Side-chain replacements in a nanobody against a HicB-like antitoxin

The target was a HicB-like antitoxin domain-containing protein from Bacillota.

Target sequence: MVVTYPAIFYKDKDSERFVVVFPDLDNGATQGDNETDAYSMAQDFIGTWLYEYYIDKKEFPKSSNIKDLKIEEDEYSDIKSSFKSLVGIDIDDYVKKMDKSIVKKTLTIPSYLNEMGLKTGLNFSKILQDGLKRELNID

Starting nanobody, numbered sequentially along the chain: EVQLVESGGGLVQAGGSLRLFCAASGFTVSDDIIAWLRQAPGKRREWVALITSDGRTFYADSVKDRFTISRDNAKNTVSLQMNSLKPEDTAIYFCARRVPFRGYLWGQGTQVTVSS

This is the structural model for those sequences.
Amino acid sequence: MVVTYPAIFYKDKDSERFVVVFPDLDNGATQGDNETDAYSMAQDFIGTWLYEYYIDKKEFPKSSNIKDLKIEEDEYSDIKSSFKSLVGIDIDDYVKKMDKSIVKKTLTIPSYLNEMGLKTGLNFSKILQDGLKRELNID
Amino acid sequence: EVQLVESGGGLVQAGGSLRLFCAASGFTVSDDIIAWLRQAPGKRREWVALITSDGRTFYADSVKDRFTISRDNAKNTVSLQMNSLKPEDTAIYFCARRVPFRGYLWGQGTQVTVSS
Repeated sequence: MVVTYPAIFYKDKDSERFVVVFPDLDNGATQGDNETDAYSMAQDFIGTWLYEYYIDKKEFPKSSNIKDLKIEEDEYSDIKSSFKSLVGIDIDDYVKKMDKSIVKKTLTIPSYLNEMGLKTGLNFSKILQDGLKRELNID
Repeated sequence: EVQLVESGGGLVQAGGSLRLFCAASGFTVSDDIIAWLRQAPGKRREWVALITSDGRTFYADSVKDRFTISRDNAKNTVSLQMNSLKPEDTAIYFCARRVPFRGYLWGQGTQVTVSS
């Protein structure tokens, strides 16, 4: 499912950076090193913001009409090079990518279990994942 | 290793002021967006303020004109000046770094309690 939100891309006066602001996402912001990177970071921002809504099966924030966004002047932005754009992602694909991420955990176990597991070639990470899934009632 | 450590929380009277500090290690605060988020009891974590690499600041509507985020590049710290505090500002406050595909990475937080 593709979701879109209008955003304001503010060009930095002193670099190629852009700051991207989403009025519909509580005026949240992200940035990129250039125009292309800023668009990619904007897509990631939408996905990150909507992740909990998606998992909890909550209604997404409403998307405003892009014509109703106003570029505001400030001391950091080159307003002439700043613009409004729609930013869209496939939220299903974004969540799939998030669910494949791996984290490291530092844990302690009794020495004899560590030694026996290493000697027999056990995959400690696999065993931990299987145990957590069982305790959480997850496939 | 990237770490963010919050401090400066405490108990304050309504209408009072408090300044929070965020010490960063493992990265330079001016290279990334740094944000303050908060979580009140029984509520979702919500964003409060952020500062961009170029120093531009953004605020949630609920705190605009009362809170000020600033950065000290020499100390590699970000701070949040909170003025005109209200009981509804009571929360655990987190300093956070934006991370692609993970939202924010944050520490243990610092408690702010605003009494009537």

All structures and effects on binding were inferred from a computational model, and none was measured.

1. The first mutant carried G55A in the binder's CDR2, where the glycine only grazed target Y76. Were the binder to take on this replacement, the predicted result would be a loss of binding. The mutant could not be placed reliably on the target, so no contacts explained the loss. Glycine may have allowed a turn conformation that alanine strained. The starting design remained the parent, the best design so far.

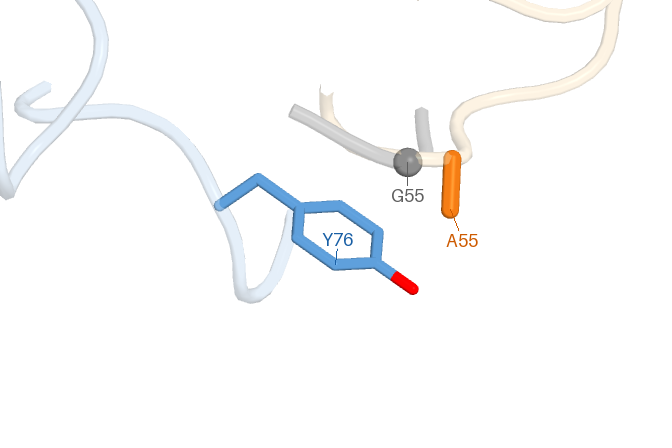
G55A beside target Y76, with the old residue in gray, the new side chain in orange and the target in blue. Only one of the repeated predictions is pictured each time, with dashes for its possible hydrogen bonds; the description keeps to bonds found in a majority of the models.

2. Two replacements were made together, T52N in CDR2 and F101V in CDR3. Binder T52 had rested against target V19, while F101 had lain against target Y94 and K97 and hydrogen-bonded to D44 through its backbone. The computed outcome was a steep decline in binding, and the parent was kept. No dependable bound arrangement emerged. Losing the aromatic ring or putting an amide beside a valine could each have been costly.

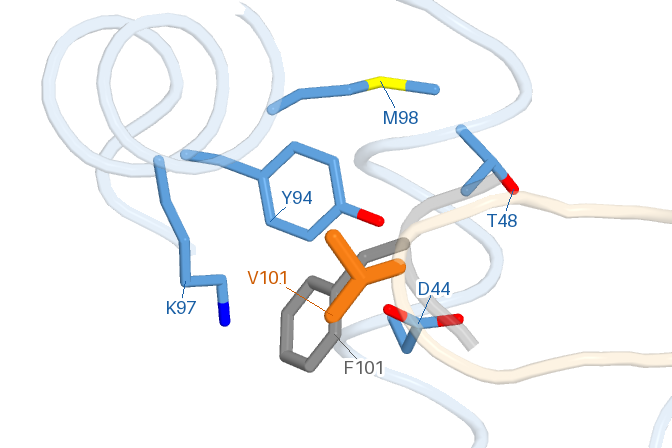
F101V with target D44, T48, Y94, K97 and M98.

3. F101W enlarged that same CDR3 ring, which had touched target Y94 and K97. When it was introduced into the parent, predicted binding improved, and this mutant became the new parent. The tryptophan kept the backbone hydrogen bond to target D44 and packed against Q43, D44 and Y94, although binder W47 lost contact with target N27. The broader indole probably covered this helical surface more fully.

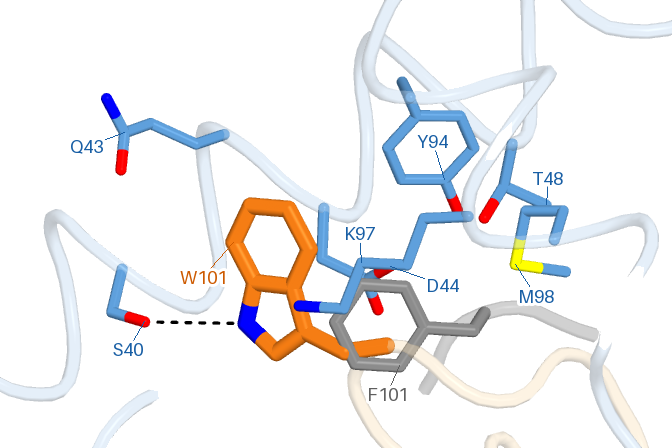
F101W among target residues including Q43, D44, Y94 and K97.

4. P100Y replaced the neighboring CDR3 proline, which had sat against target M41. This mutant lost predicted affinity and was set aside. The tyrosine scarcely reached M41, and binder W101 lost its packing with target Q43 and Y94. Proline restricts the backbone and may have held the loop in a shape that presented the tryptophan well.

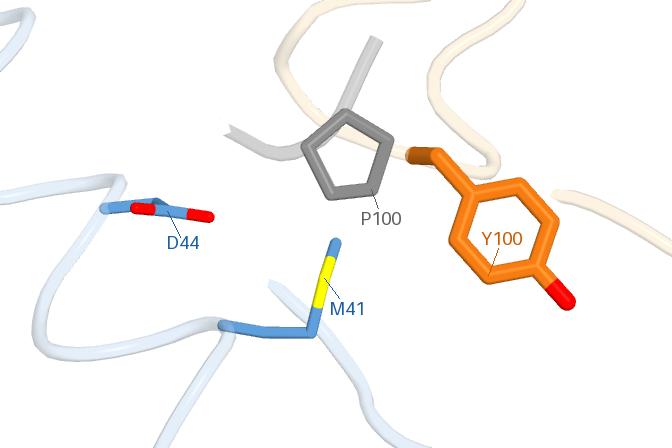
P100Y with target M41 and D44.

5. W101N and R102Y were combined in CDR3. Binder W101 had covered target Q43, D44 and Y94, whereas R102 had only brushed target M98. Were the parent to take on both, the expected result would be a large loss of binding, so neither was kept. The model found no convincing placement. As in mutant 2, removal of the ring at 101 was a plausible cause, but a second replacement obscured its share.

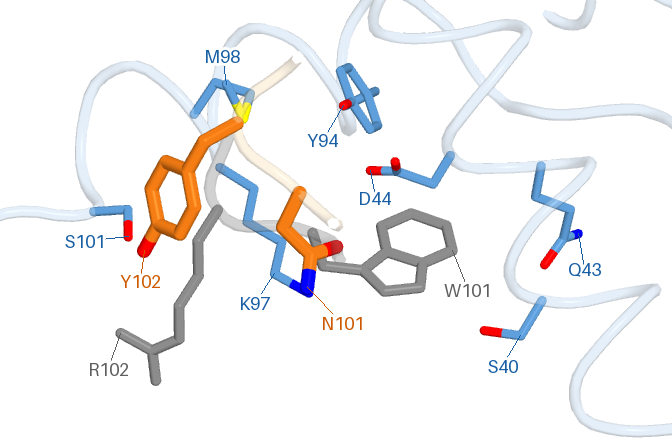
W101N and R102Y among target residues including Q43, D44, Y94 and M98.

6. The replacement D54F was made in CDR2, where the aspartate had lain near the similarly charged target D12. The modelled outcome was a decline in binding, and the parent stood. The phenylalanine contacted target D12, V19 and Y76. Binder W47 regained target N27, and binder S53 traded packing on target R17 for a hydrogen bond. These seemingly favorable contacts did not explain the decline.

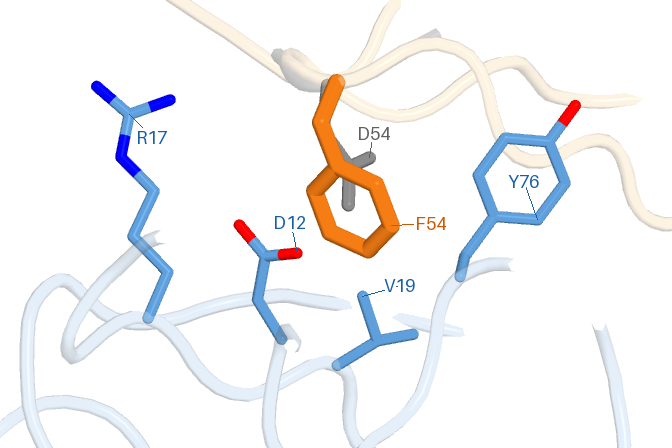
D54F with target D12, R17, V19 and Y76.

7. S53D and Y59Q both altered CDR2. Binder S53 had touched target R17 and hydrogen-bonded to Q31, while Y59 had made only glancing contact with target D26. When the pair entered the parent, predicted binding declined, and it was dropped. D53 kept the bonds to Q31 and formed a salt bridge with R17, and Q59 stayed peripheral. An extra negative charge beside binder D54 may have offset the new bridge, though the loss of the tyrosine could also have mattered.

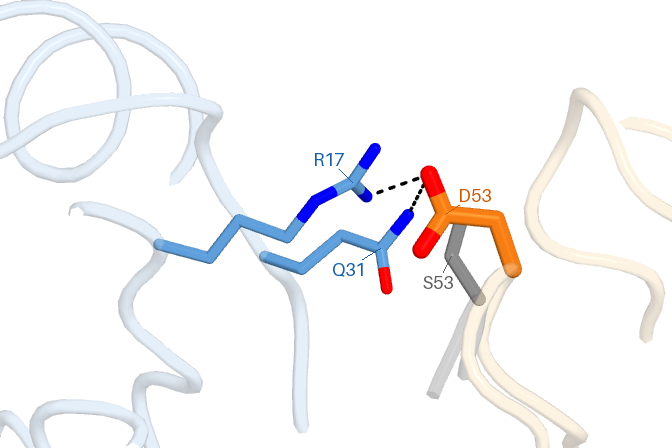
S53D with target R17 and Q31.

8. R102K exchanged one positive side chain for another in CDR3, where the arginine had skimmed target M98. The mutant roughly kept its predicted affinity, and the parent retained R102. Lysine made equally little contact with M98, suggesting that the interface did not depend on arginine's particular shape here.

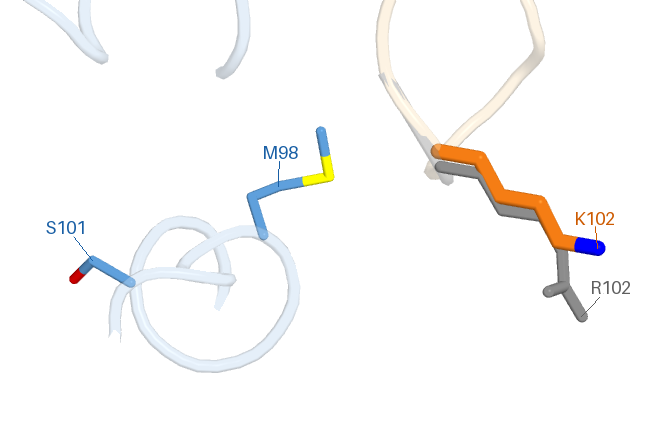
R102K with target M98 and S101.

9. T52V swapped a hydroxyl for a methyl group on the CDR2 residue that had rested against target V19. Were the binder to adopt it, the predicted result would be better binding, and so it was carried forward in a new parent. The valine only lightly touched target V19 and Q31, so added packing did not account for the gain. A nonpolar group may simply have been easier to shield from water beside V19.

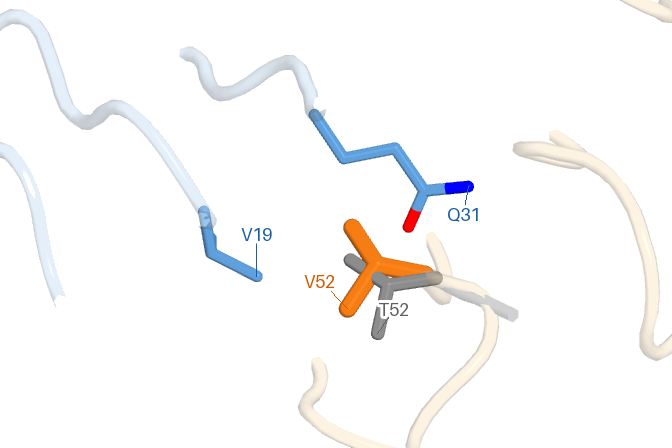
T52V with target V19 and Q31.

10. P100Y was made again, now in the parent carrying V52, where the proline still met target M41. The computed outcome was weaker binding, and the proline stayed. The tyrosine leaned on target D44 instead, while binder W101 lost its packing with Q43 and D44. Once more, the replacement seemed to disturb its neighbor.

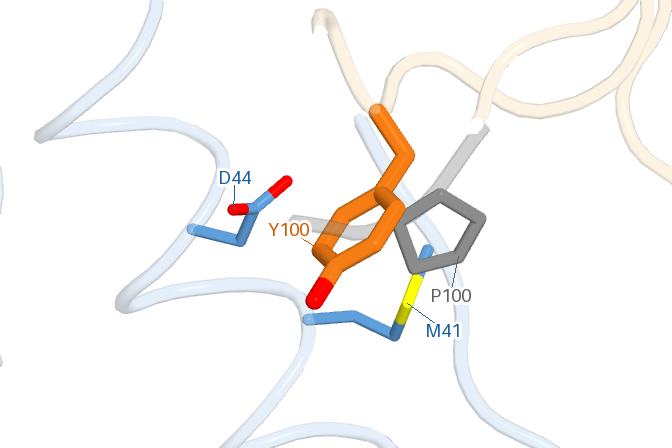
P100Y beside target M41 and D44.

11. I33K put a charge into CDR1, where the isoleucine had packed against target T30 and Q31. When it was introduced, modelled binding fell sharply, and the parent was retained. The lysine kept Q31 but lost T30, and binder W47 lost its packing with target D26. New hydrogen bonds elsewhere, to target R17 and N27, apparently could not repay the cost of partly burying a charge against this strand.

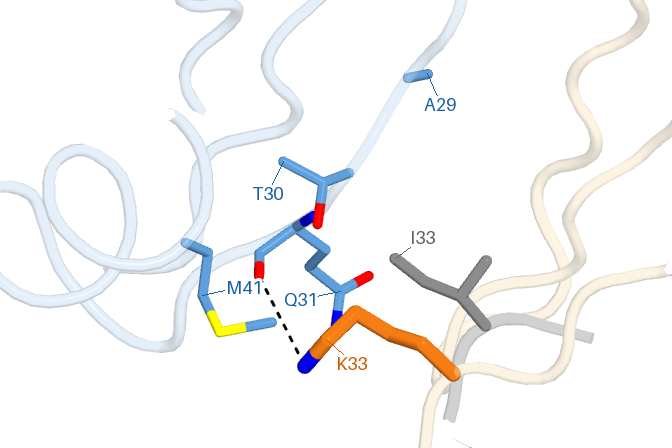
I33K with target A29, T30, Q31 and M41.

12. R98Y and P100Y were paired in CDR3, where R98 had formed a salt bridge with target D44 and P100 had contacted target M41. The double mutant lost much predicted affinity and was discarded. Y98 packed against target M41 and F45 and hydrogen-bonded to D44, T48 and the F45 backbone, while Y100 met S40, M41 and D44. Binder W101 gained target K97 but lost its packing with Q43 and D44. The loss exceeded that of P100Y alone in the same parent, suggesting that neutral contacts were a poor substitute for the salt bridge.

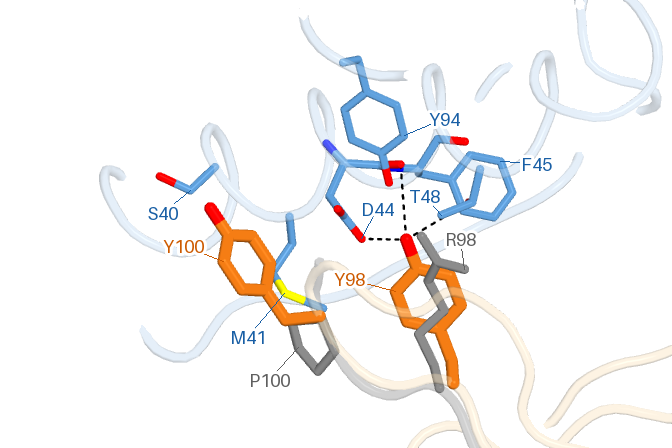
R98Y and P100Y among target residues including M41, D44, F45 and T48.

13. G55R and F58L changed CDR2, where G55 had grazed target Y76 and F58 had spanned target V19, V21 and A29. Were the parent to acquire both, the expected result would be far weaker binding, so neither was adopted. R55 packed against Y76, which binder R56 relinquished, and L58 retained only A29. Poorer coverage of the hydrophobic patch and loss of the glycine were both plausible causes.

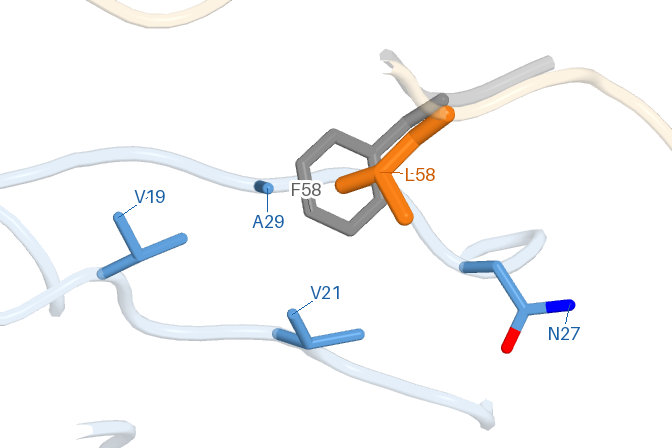
F58L with target V19, V21, N27 and A29.

14. Two aspartates were replaced, by D32Y in CDR1 and D54F in CDR2. Binder D32 had hardly reached target Q31, and D54 had sat near target D12. The predicted outcome was an improvement in binding, and both passed into the new parent. Y32 made no lasting target contact, but F54 packed against target D12, R17, V19 and Q31. Binder V52 settled against Q31 and binder D61 hydrogen-bonded to target N27, while binder R56 left V19. Since D54F alone had fared worse in mutant 6, its value may have depended on V52 or Y32, or the gain may have come indirectly from D32Y.

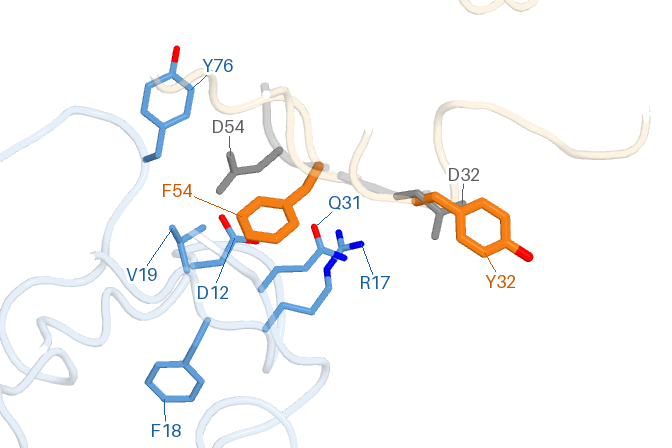
D54F and D32Y with target residues including D12, R17, V19 and Q31.

15. I34M in CDR1 accompanied P100Y in CDR3. Binder I34 had made no consistent target contact, and P100 had rested on target M41. When both were introduced, computed binding dropped steeply, and the parent was unchanged. M34 stayed out of the interface, while Y100 touched M41 and hydrogen-bonded to target S40. Binder W101 again lost target Q43, and binder V52 and F54 both lost target Q31. The methionine might have added an internal disturbance to the cost of replacing proline, but it was never tested alone.

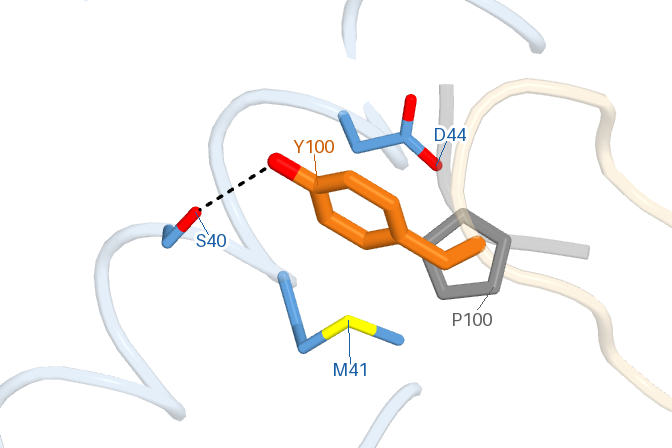
P100Y with target S40, M41 and D44.

16. R98Y and P100Y were combined again in the current parent. Here R98 had bridged to target D44, hydrogen-bonded to its backbone and to T48, and lain against F45, while P100 had touched target M41. The mutant suffered a large loss of predicted affinity and was not kept. The tyrosines made much the same contacts as in mutant 12, but the binder shifted on the target, losing packing with target Q31 and Q43. Two bulky rings probably could not reproduce the fit given by a charged arginine and a rigid proline.

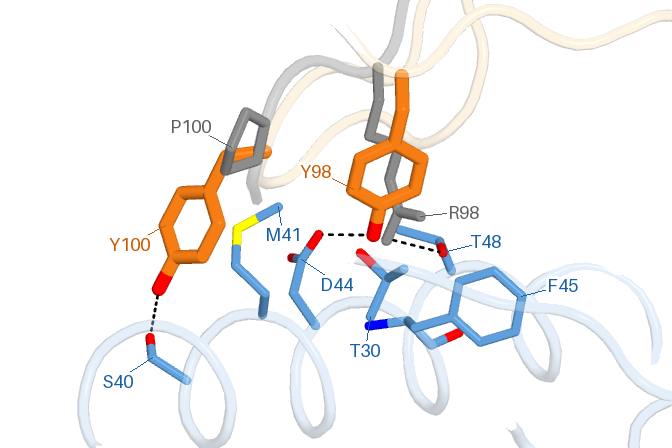
R98Y and P100Y with target T30, S40, M41, D44, F45 and T48.

The best design overall was mutant 14, carrying D32Y, T52V, D54F and F101W. Its predicted binding was far better than that of the starting design, and its interface was modelled with moderate confidence.

Final sequence: EVQLVESGGGLVQAGGSLRLFCAASGFTVSDYIIAWLRQAPGKRREWVALIVSFGRTFYADSVKDRFTISRDNAKNTVSLQMNSLKPEDTAIYFCARRVPWRGYLWGQGTQVTVSS

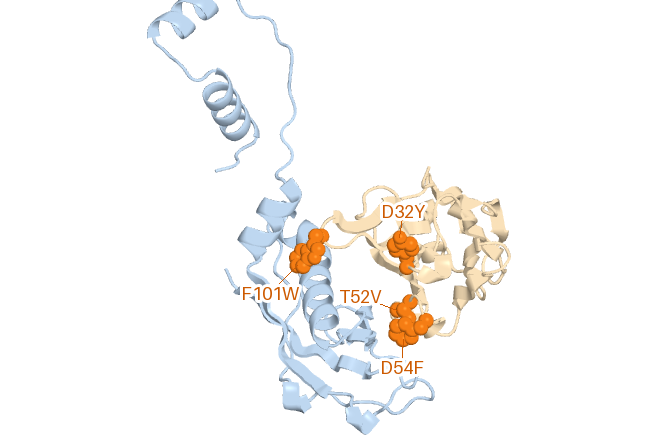
The whole final complex, with the target in pale blue, the binder in pale orange and the side chains that differ from the start as orange spheres.

Against the target's helices, the predictions favored a CDR3 with arginine at 98 to pair with target D44, proline at 100 against target M41, and tryptophan at 101 across target Q43, D44 and Y94. Binder position 102 accepted either arginine or lysine.

Against the target's strands, they favored largely nonpolar side chains: isoleucine at 33, valine at 52 and phenylalanine at 58, with phenylalanine at 54 favored only in the company of Y32 and V52. Binder S53 supplied hydrogen bonds to target R17 and Q31. Binder W47, L50 and R56 also carried the interface, around target D26, A29 and D74 respectively, but were never varied.

The predictions argued against lysine at 33, alanine at 55 and tyrosine at 100. On the less direct evidence of double mutants, they also argued against removing the rings at 58 and 101 or the charge at 98. New contacts alone were a poor guide, especially when they came at the expense of a neighbor's packing.